The site on this cold shock domain protein from Actinomycetota is mostly short hydrocarbon side chains and exposed backbone, with a few charges among them. An antibody Fv has to cover the greasy parts while giving the polar groups something in return for the water they lose. All structures and effects on binding here come from computational prediction, not measurement.

Target: MGPIGLGVVVGFDEHAGYGTLRDDAGHEIFFHCTAIVDGSRTIETGTRVAFNITPGRRGDDEAGAVTALG

Starting Fv: VH: EVQLQESGPSLVKPSQTLSLTCSVTGDSITRNGWSWIRKFPGNKLEYMGYISFNGDTYYHPSLKSRISITRDTSKNQYYLQLNSVTTEDTATYYCARNGFDYWGQGTSVTVSS VL: DIVLTQSPATLSVTPGDSVSLSCRASQSVDVVLHWYQQKSHESPRLLIKYANQLVSGIPSRFSGSGSGTDFTLSINSVETEDFGMYFCQQLLSNPYTFGGGTKLEIK

Folding the sequences together gives this model.
Amino acid sequence: MGPIGLGVVVGFDEHAGYGTLRDDAGHEIFFHCTAIVDGSRTIETGTRVAFNITPGRRGDDEAGAVTALG
Amino acid sequence: EVQLQESGPSLVKPSQTLSLTCSVTGDSITRNGWSWIRKFPGNKLEYMGYISFNGDTYYHPSLKSRISITRDTSKNQYYLQLNSVTTEDTATYYCARNGFDYWGQGTSVTVSS
Amino acid sequence: DIVLTQSPATLSVTPGDSVSLSCRASQSVDVVLHWYQQKSHESPRLLIKYANQLVSGIPSRFSGSGSGTDFTLSINSVETEDFGMYFCQQLLSNPYTFGGGTKLEIK
Repeated sequence: MGPIGLGVVVGFDEHAGYGTLRDDAGHEIFFHCTAIVDGSRTIETGTRVAFNITPGRRGDDEAGAVTALG
Repeated sequence: EVQLQESGPSLVKPSQTLSLTCSVTGDSITRNGWSWIRKFPGNKLEYMGYISFNGDTYYHPSLKSRISITRDTSKNQYYLQLNSVTTEDTATYYCARNGFDYWGQGTSVTVSS
Repeated sequence: DIVLTQSPATLSVTPGDSVSLSCRASQSVDVVLHWYQQKSHESPRLLIKYANQLVSGIPSRFSGSGSGTDFTLSINSVETEDFGMYFCQQLLSNPYTFGGGTKLEIK
């Protein structure tokens, strides 16, 4: 596992405050809206992102430091 | 505010093991990744490796036979151990958070007989 | 390893000048390239992440551009506090690597 992954947001539920990205290897990874680094707590589907793998609340991996790349 | 501080000896003899501690405040070491970087005389920076949030490690290939990065989550500290040092390991050693947004002050280590 | 070549090695300028510092990668790093400033007796300070994203608290006279293999750090109207070393770093592929640095010094 590298410290920085690349992917694309494939789903985001603004009401529930979470989403899913797909990394370059095709793995889907959960992220909470608080992981979005710009502080907006929202992100459009299709946005290209950089991220880190972090521990989830129940021990599952999730994406942290989710950063839109433009 | 996240703060990192390196500690350890400033002078180590050749063939000995260099051991450094990074003390972290303002963040939990189990919620992020943590790196060691060194700066040689002449301003050359080298990424040495990291320990991830779950304790997995990555080491620079040139150091892999001599380096160990570990942590103590109860003390919120992580550690560098570099075995069999030579004068070529003389450098300023930095700890840094993944993303490299927070760095320690650096600690100067001289390897000399 | 991905080699980052920074040029020029030294850039001598008068405060108020605008400057551009180059970082070239031996293979594509996409946009996963950061810029750092390091002043004498200080640790590195992250200026720009992901090629062009200004870090909070960094003056707006700093900007970054580029993707792939060619990257530029620009300083519009250099101030006396800007003199020091500047490094680029790629974080796409392990081992992460730094450029050799550009020294920005007073003319």

Binder residues carry H: or L: for the heavy or light chain, numbered sequentially along each, and target residues have no prefix. Initially, H:F53 rests on I53, T54 and P55, while H:Y50, H:N98 and L:Y96 gather around P3. The light chain covers I4, L6, A50, T67 and L69, and L:D30 pairs with R48. Each step mutates the best design so far, called the reference.

Once H:F53Y/L:Y96T is introduced, the Fv becomes a tighter predicted binder. The tyrosine keeps the ring's contacts with I53, T54 and P55 and adds a hydrogen bond to D61, while the small L:T96 gives up steady contact with P3. Either mutation could be responsible, and both enter the reference.

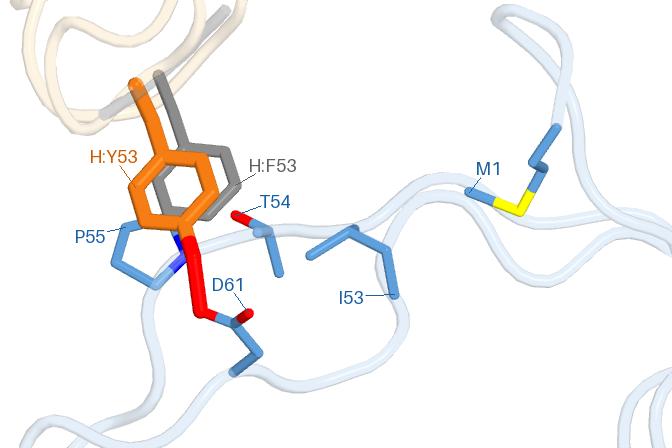
H:F53Y beside M1, I53, T54, P55 and D61, with the old side chain gray, the new one orange and the target blue. Throughout, dashed lines are the polar contacts of just the one model drawn; the text counts only contacts that most of the models share.

Computationally, L:Y50D/L:N94V compares unfavorably with the reference. The ring of L:Y50 lay across A50, T67 and L69, a patch poorly suited to a carboxylate, and the aspartate instead pairs with R58 in a different pose. L:V94 touches P55, where the asparagine had bonded to the M1 backbone. The new salt bridge apparently cannot repay the losses.

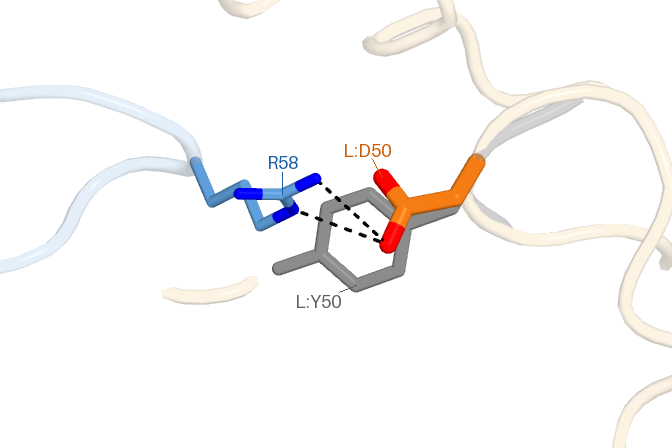
L:Y50D and R58, with the old binder laid onto the new pose.

For predicted binding, H:G99P/L:V55E is beneficial. The glycine had no steady target contact, but proline packs against I4 and may also stiffen CDR-H3. L:55 makes no lasting contact as either residue, so proline is the easier explanation, though an unproven one. Both are carried forward.

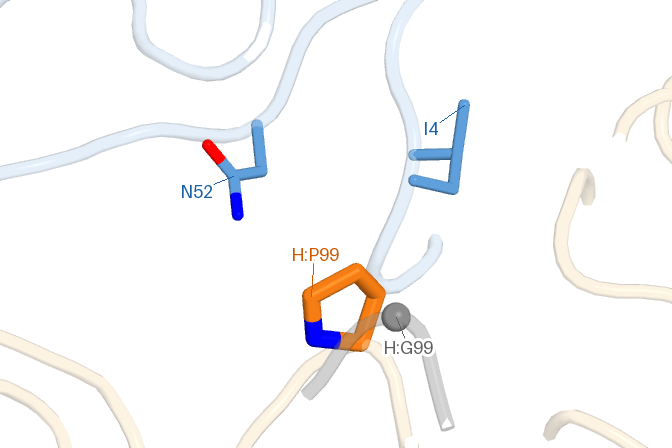
H:G99P with I4 and N52.

L:V31T/L:L91I is worth a look, because it sharply impairs predicted binding. L:V31 touched L69, and L:L91 held I4 through both side-chain packing and a backbone hydrogen bond. The variant has no reliable pose to inspect, but a hydroxyl beside L69 or a branch next to the bonded backbone could each be disruptive.

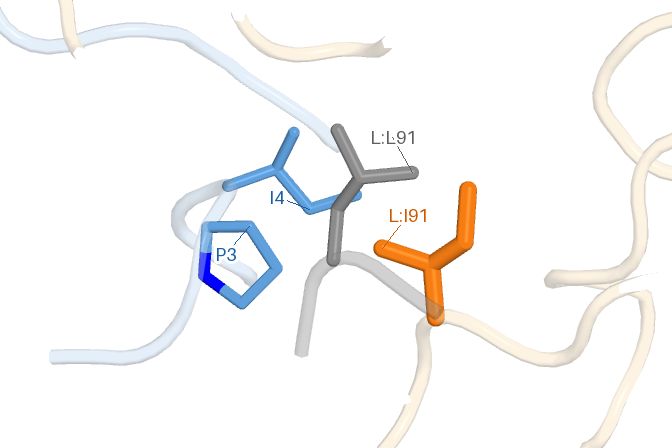
L:L91I with P3 and I4.

With H:F100V/L:L91M/L:L92E, the Fv becomes a much weaker predicted binder, again without a trustworthy pose. The two leucines packed on I4 and L6 while their backbones bonded to I4 and G2. Glutamate would put a charge beside the nonpolar L6. H:F100 had no steady target contact, so any cost there may be structural.

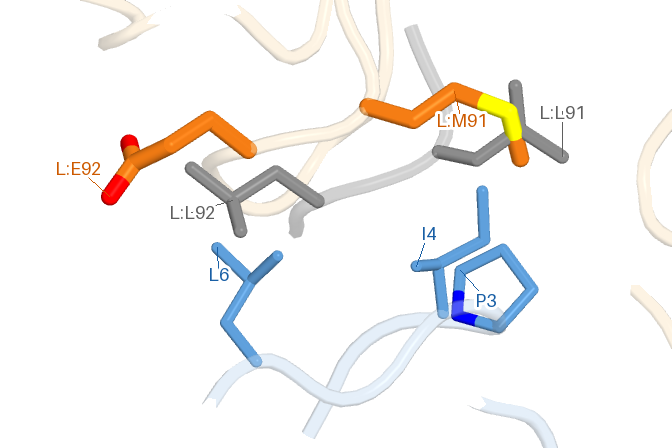
L:L91M/L:L92E with P3, I4 and L6.

In the computation, L:V32I/L:E55V falls far below the reference. Isoleucine keeps the valine's contacts with I4 and L6 and also reaches L69, but the backbone hydrogen bond from L:L92 to G2 disappears. The extra bulk may nudge the target out of register. The reversal at L:55, still out of contact, could also contribute.

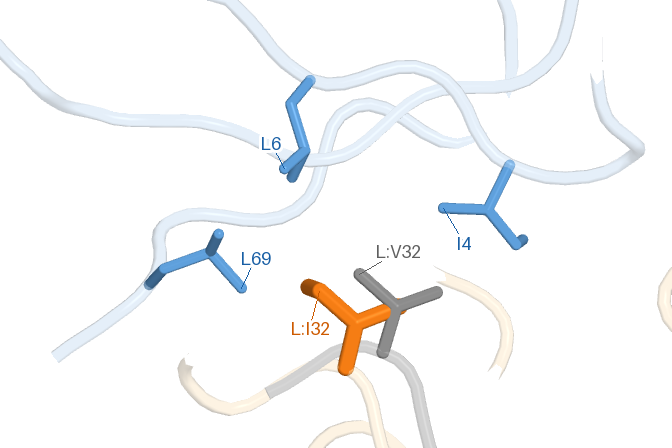
L:V32I with I4, L6 and L69.

L:L91R/L:T96S is strongly detrimental to predicted binding, and no convincing pose emerges. Arginine brings a long, charged side chain to the leucine's place against I4. Serine lacks the methyl group of L:T96, which in the current reference touches P3. Both plausibly make a poorer cover for this nonpolar stretch.

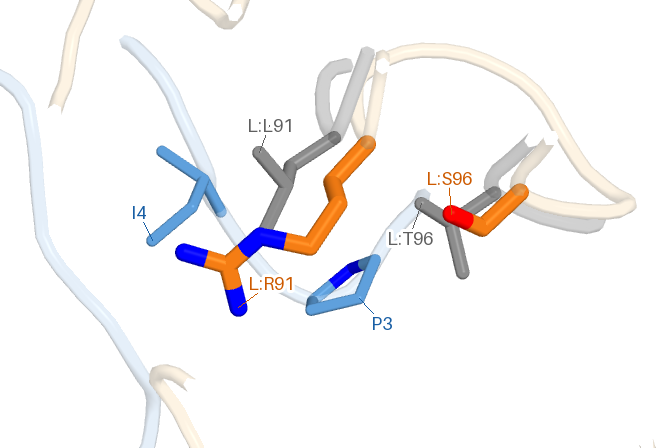
L:L91R/L:T96S with P3 and I4, the variant laid onto the earlier pose.

Next comes L:L91Y/L:L92Y, which greatly weakens modelled binding. The tyrosines still pack on I4 and L6, and L:Y91 adds P3, but the backbone hydrogen bonds to I4 and G2 are gone, as is the contact of L:V32 with I4. Bulky rings may hold the two backbones too far apart.

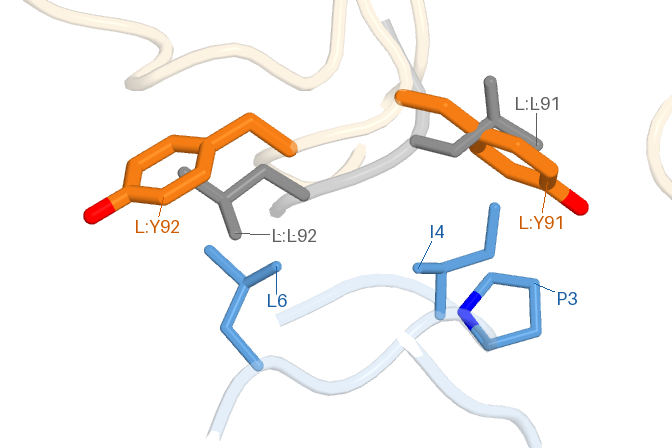
L:L91Y/L:L92Y with P3, I4 and L6.

Once L:V31A/L:Y50L is introduced, the Fv is predicted to bind more weakly. Alanine only grazes L69, and leucine retains A50, T67 and L69 but misses the tyrosine's contact with I4. H:Y50 gains contacts with G2 and P3, yet H:P99 leaves I4 and L:D30 loses both L6 and R48. Shrinking these side chains seems to loosen their neighbors too.

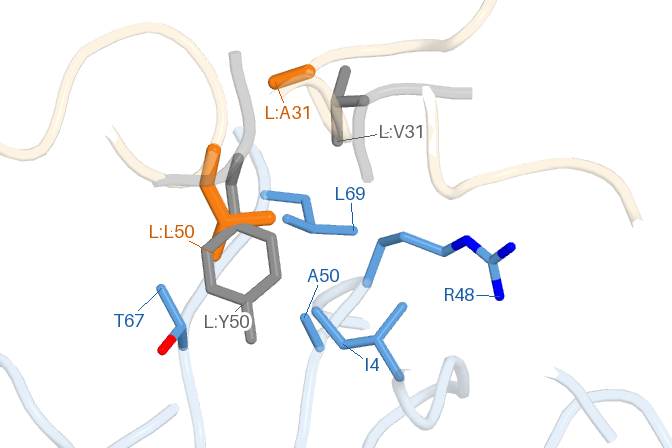
L:V31A/L:Y50L with I4, R48, A50, T67 and L69.

Computationally, H:P99S/L:D30T/L:L92W compares very poorly with the reference and has no dependable pose. It removes the proline on I4 and the charge that paired with R48, and puts a large indole where leucine met L6. Any of these could account for the drop.

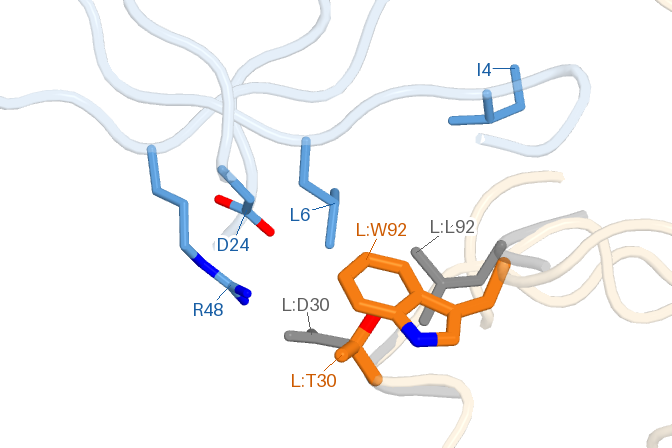
L:D30T/L:L92W with I4, L6, D24 and R48, the variant laid onto the earlier pose.

For predicted binding, L:L92G/L:N94F is detrimental. Glycine scarcely reaches L6 and loses the leucine's backbone bond to G2, while phenylalanine trades a hydrogen bond to M1 for packing on M1, G2 and P3. H:N32 and H:Y50 gain hydrogen bonds to N52 and G2, but L:L91 loses its own to I4. The new contacts appear not to replace the backbone pairing.

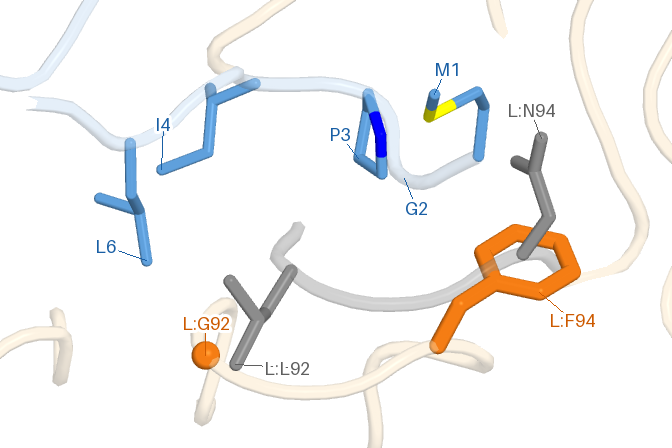
L:L92G/L:N94F with M1, G2, P3, I4 and L6.

H:G33A/H:S52D/H:Y53F merits attention, because it improves predicted binding. The restored phenylalanine stays on I53, T54 and P55 and packs against D61 instead of hydrogen bonding to it, so the hydroxyl is dispensable in this setting. H:33 and H:52 have no steady target contact before or after, and the contacts do not explain the gain. All three join the reference.

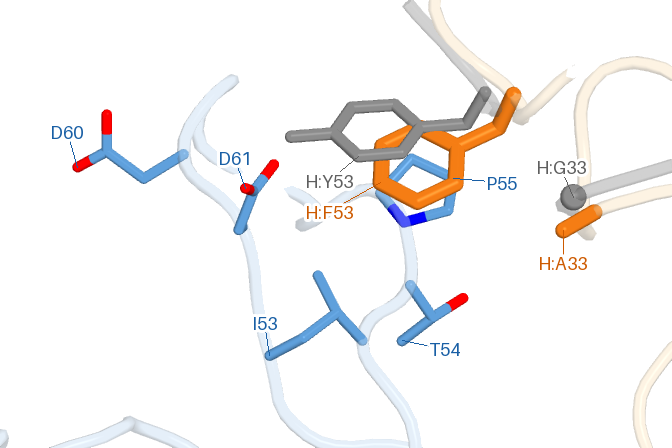
H:G33A/H:Y53F with I53, T54, P55, D60 and D61.

With H:F53P/L:V32L, the Fv becomes a far weaker binder in the prediction. Proline keeps T54 and P55 but lacks the ring's reach to I53 and D61. L:L32 still touches I4 and L6, yet L:L91 and L:T96 come off P3 and L:L92 comes off L6, another hint that extra bulk at L:32 disturbs CDR-L3.

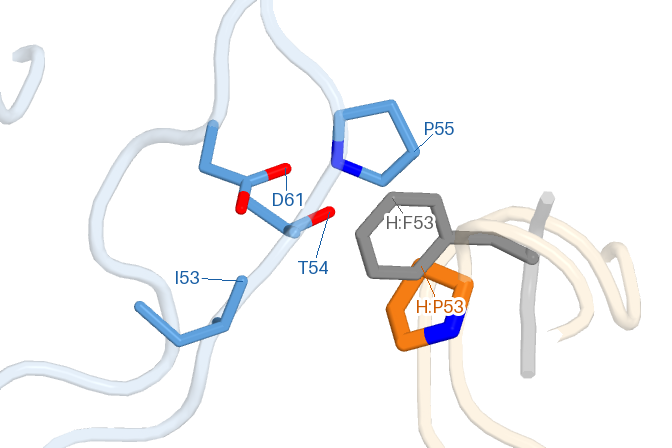
H:F53P with I53, T54, P55 and D61.

The computed binding of H:N54Q/L:Y50W is far poorer than the reference's. H:54 only brushes D61 as either amide. Tryptophan keeps I4, A50 and L69 but loses T67, and the pose shifts: H:A33 meets P3 while H:F53 leaves D61, L:D30 leaves L6 and L:V32 leaves I4. The larger ring may not sit in the tyrosine's place without moving the target.

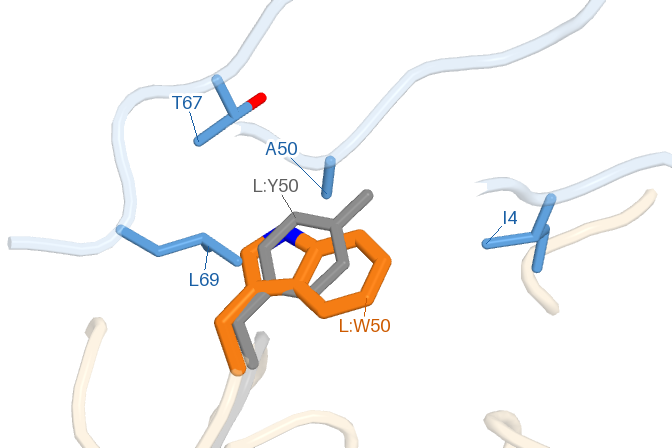
L:Y50W with I4, A50, T67 and L69.

H:F53M/H:F100W/L:V32E is highly detrimental to predicted binding and leaves the pose uncertain. A flexible chain replaces the flat ring on I53, T54, P55 and D61, and a bigger ring replaces H:F100, which now touches P3. Glutamate in the valine's spot between I4 and L6 would probably bury a charge, though its share cannot be separated.

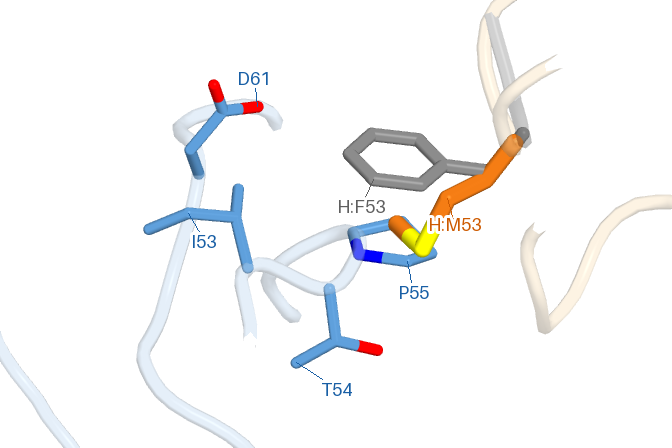
H:F53M with I53, T54, P55 and D61, the variant laid onto the earlier pose.

Then there is L:D30H/L:T96V, which lowers predicted binding. Histidine keeps the contact with L6 but gives up the salt bridge to R48, while valine packs on P3 as threonine did. Elsewhere L:N94 gains packing on M1 and H:F53 loses D61. The missing negative charge is the likeliest cause.

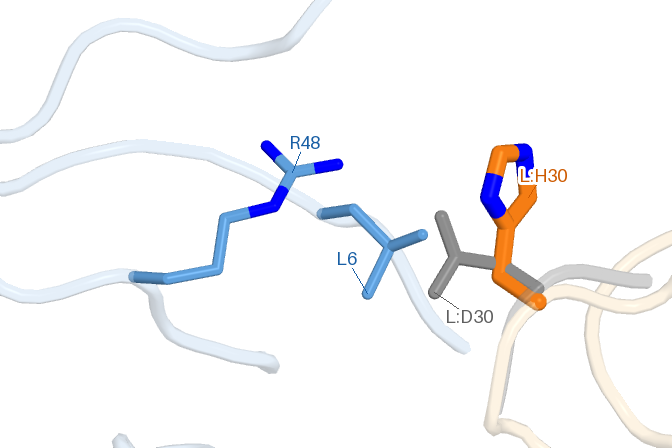
L:D30H with L6 and R48.

Once H:N98D/L:V32I/L:T96Y is introduced, the Fv becomes a much weaker predicted binder. H:98 loses its faint touch on P3, and L:I32 keeps L6 but not I4. Tyrosine takes over the threonine's contact with P3, while L:L91 slips off that residue and the hydrogen bonds from L:L92 to G2 and L:N94 to M1 vanish. Both variants carrying L:V32I lose the G2 bond, which suggests crowding.

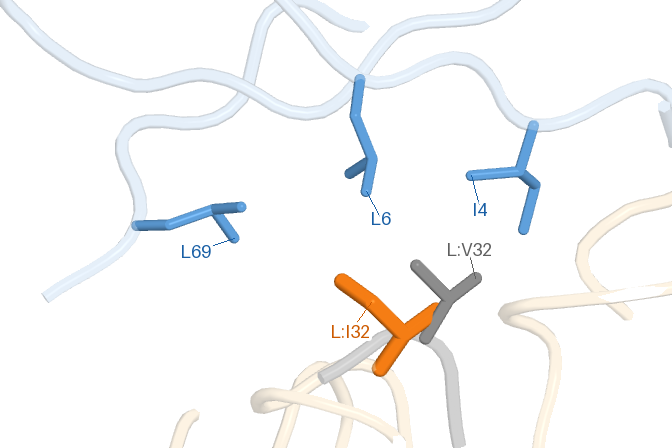
L:V32I with I4, L6 and L69.

The best design overall is the reference set by H:G33A/H:S52D/H:Y53F, with a confidently modelled interface and far better predicted binding than the start. With H:53 back to phenylalanine, its net mutations are H:G33A/H:S52D/H:G99P/L:V55E/L:Y96T.

Final Fv: VH: EVQLQESGPSLVKPSQTLSLTCSVTGDSITRNAWSWIRKFPGNKLEYMGYIDFNGDTYYHPSLKSRISITRDTSKNQYYLQLNSVTTEDTATYYCARNPFDYWGQGTSVTVSS VL: DIVLTQSPATLSVTPGDSVSLSCRASQSVDVVLHWYQQKSHESPRLLIKYANQLESGIPSRFSGSGSGTDFTLSINSVETEDFGMYFCQQLLSNPTTFGGGTKLEIK

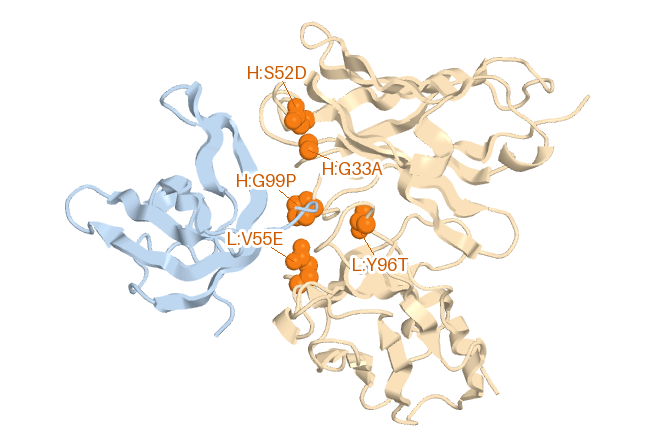
The final complex, with the target pale blue, the binder pale orange and side chains that differ from the start as orange spheres.

The predictions favor a binder that fits closely along the target's first few residues. Leucines at L:91 and L:92 cover P3, I4 and L6 while their backbones bond to I4 and G2, and asparagine at L:94 bonds to M1. Compact side chains surround them: valine at L:32, threonine at L:96 and proline at H:99, with H:F100 also on P3. Farther out, the favored arrangement has tyrosine at L:50 across I4, A50, T67 and L69, valine at L:31 on L69, aspartate at L:30 facing R48, and an aromatic ring at H:53 over I53, T54 and P55.

Because mutations always came in groups, these preferences are inferences. They argue against charges on the nonpolar patches, extra bulk at L:32, L:91 or L:92, and resizing L:Y50. Above all, the predictions disfavor gaining side-chain contacts at the cost of the backbone hydrogen bonds to G2 and I4.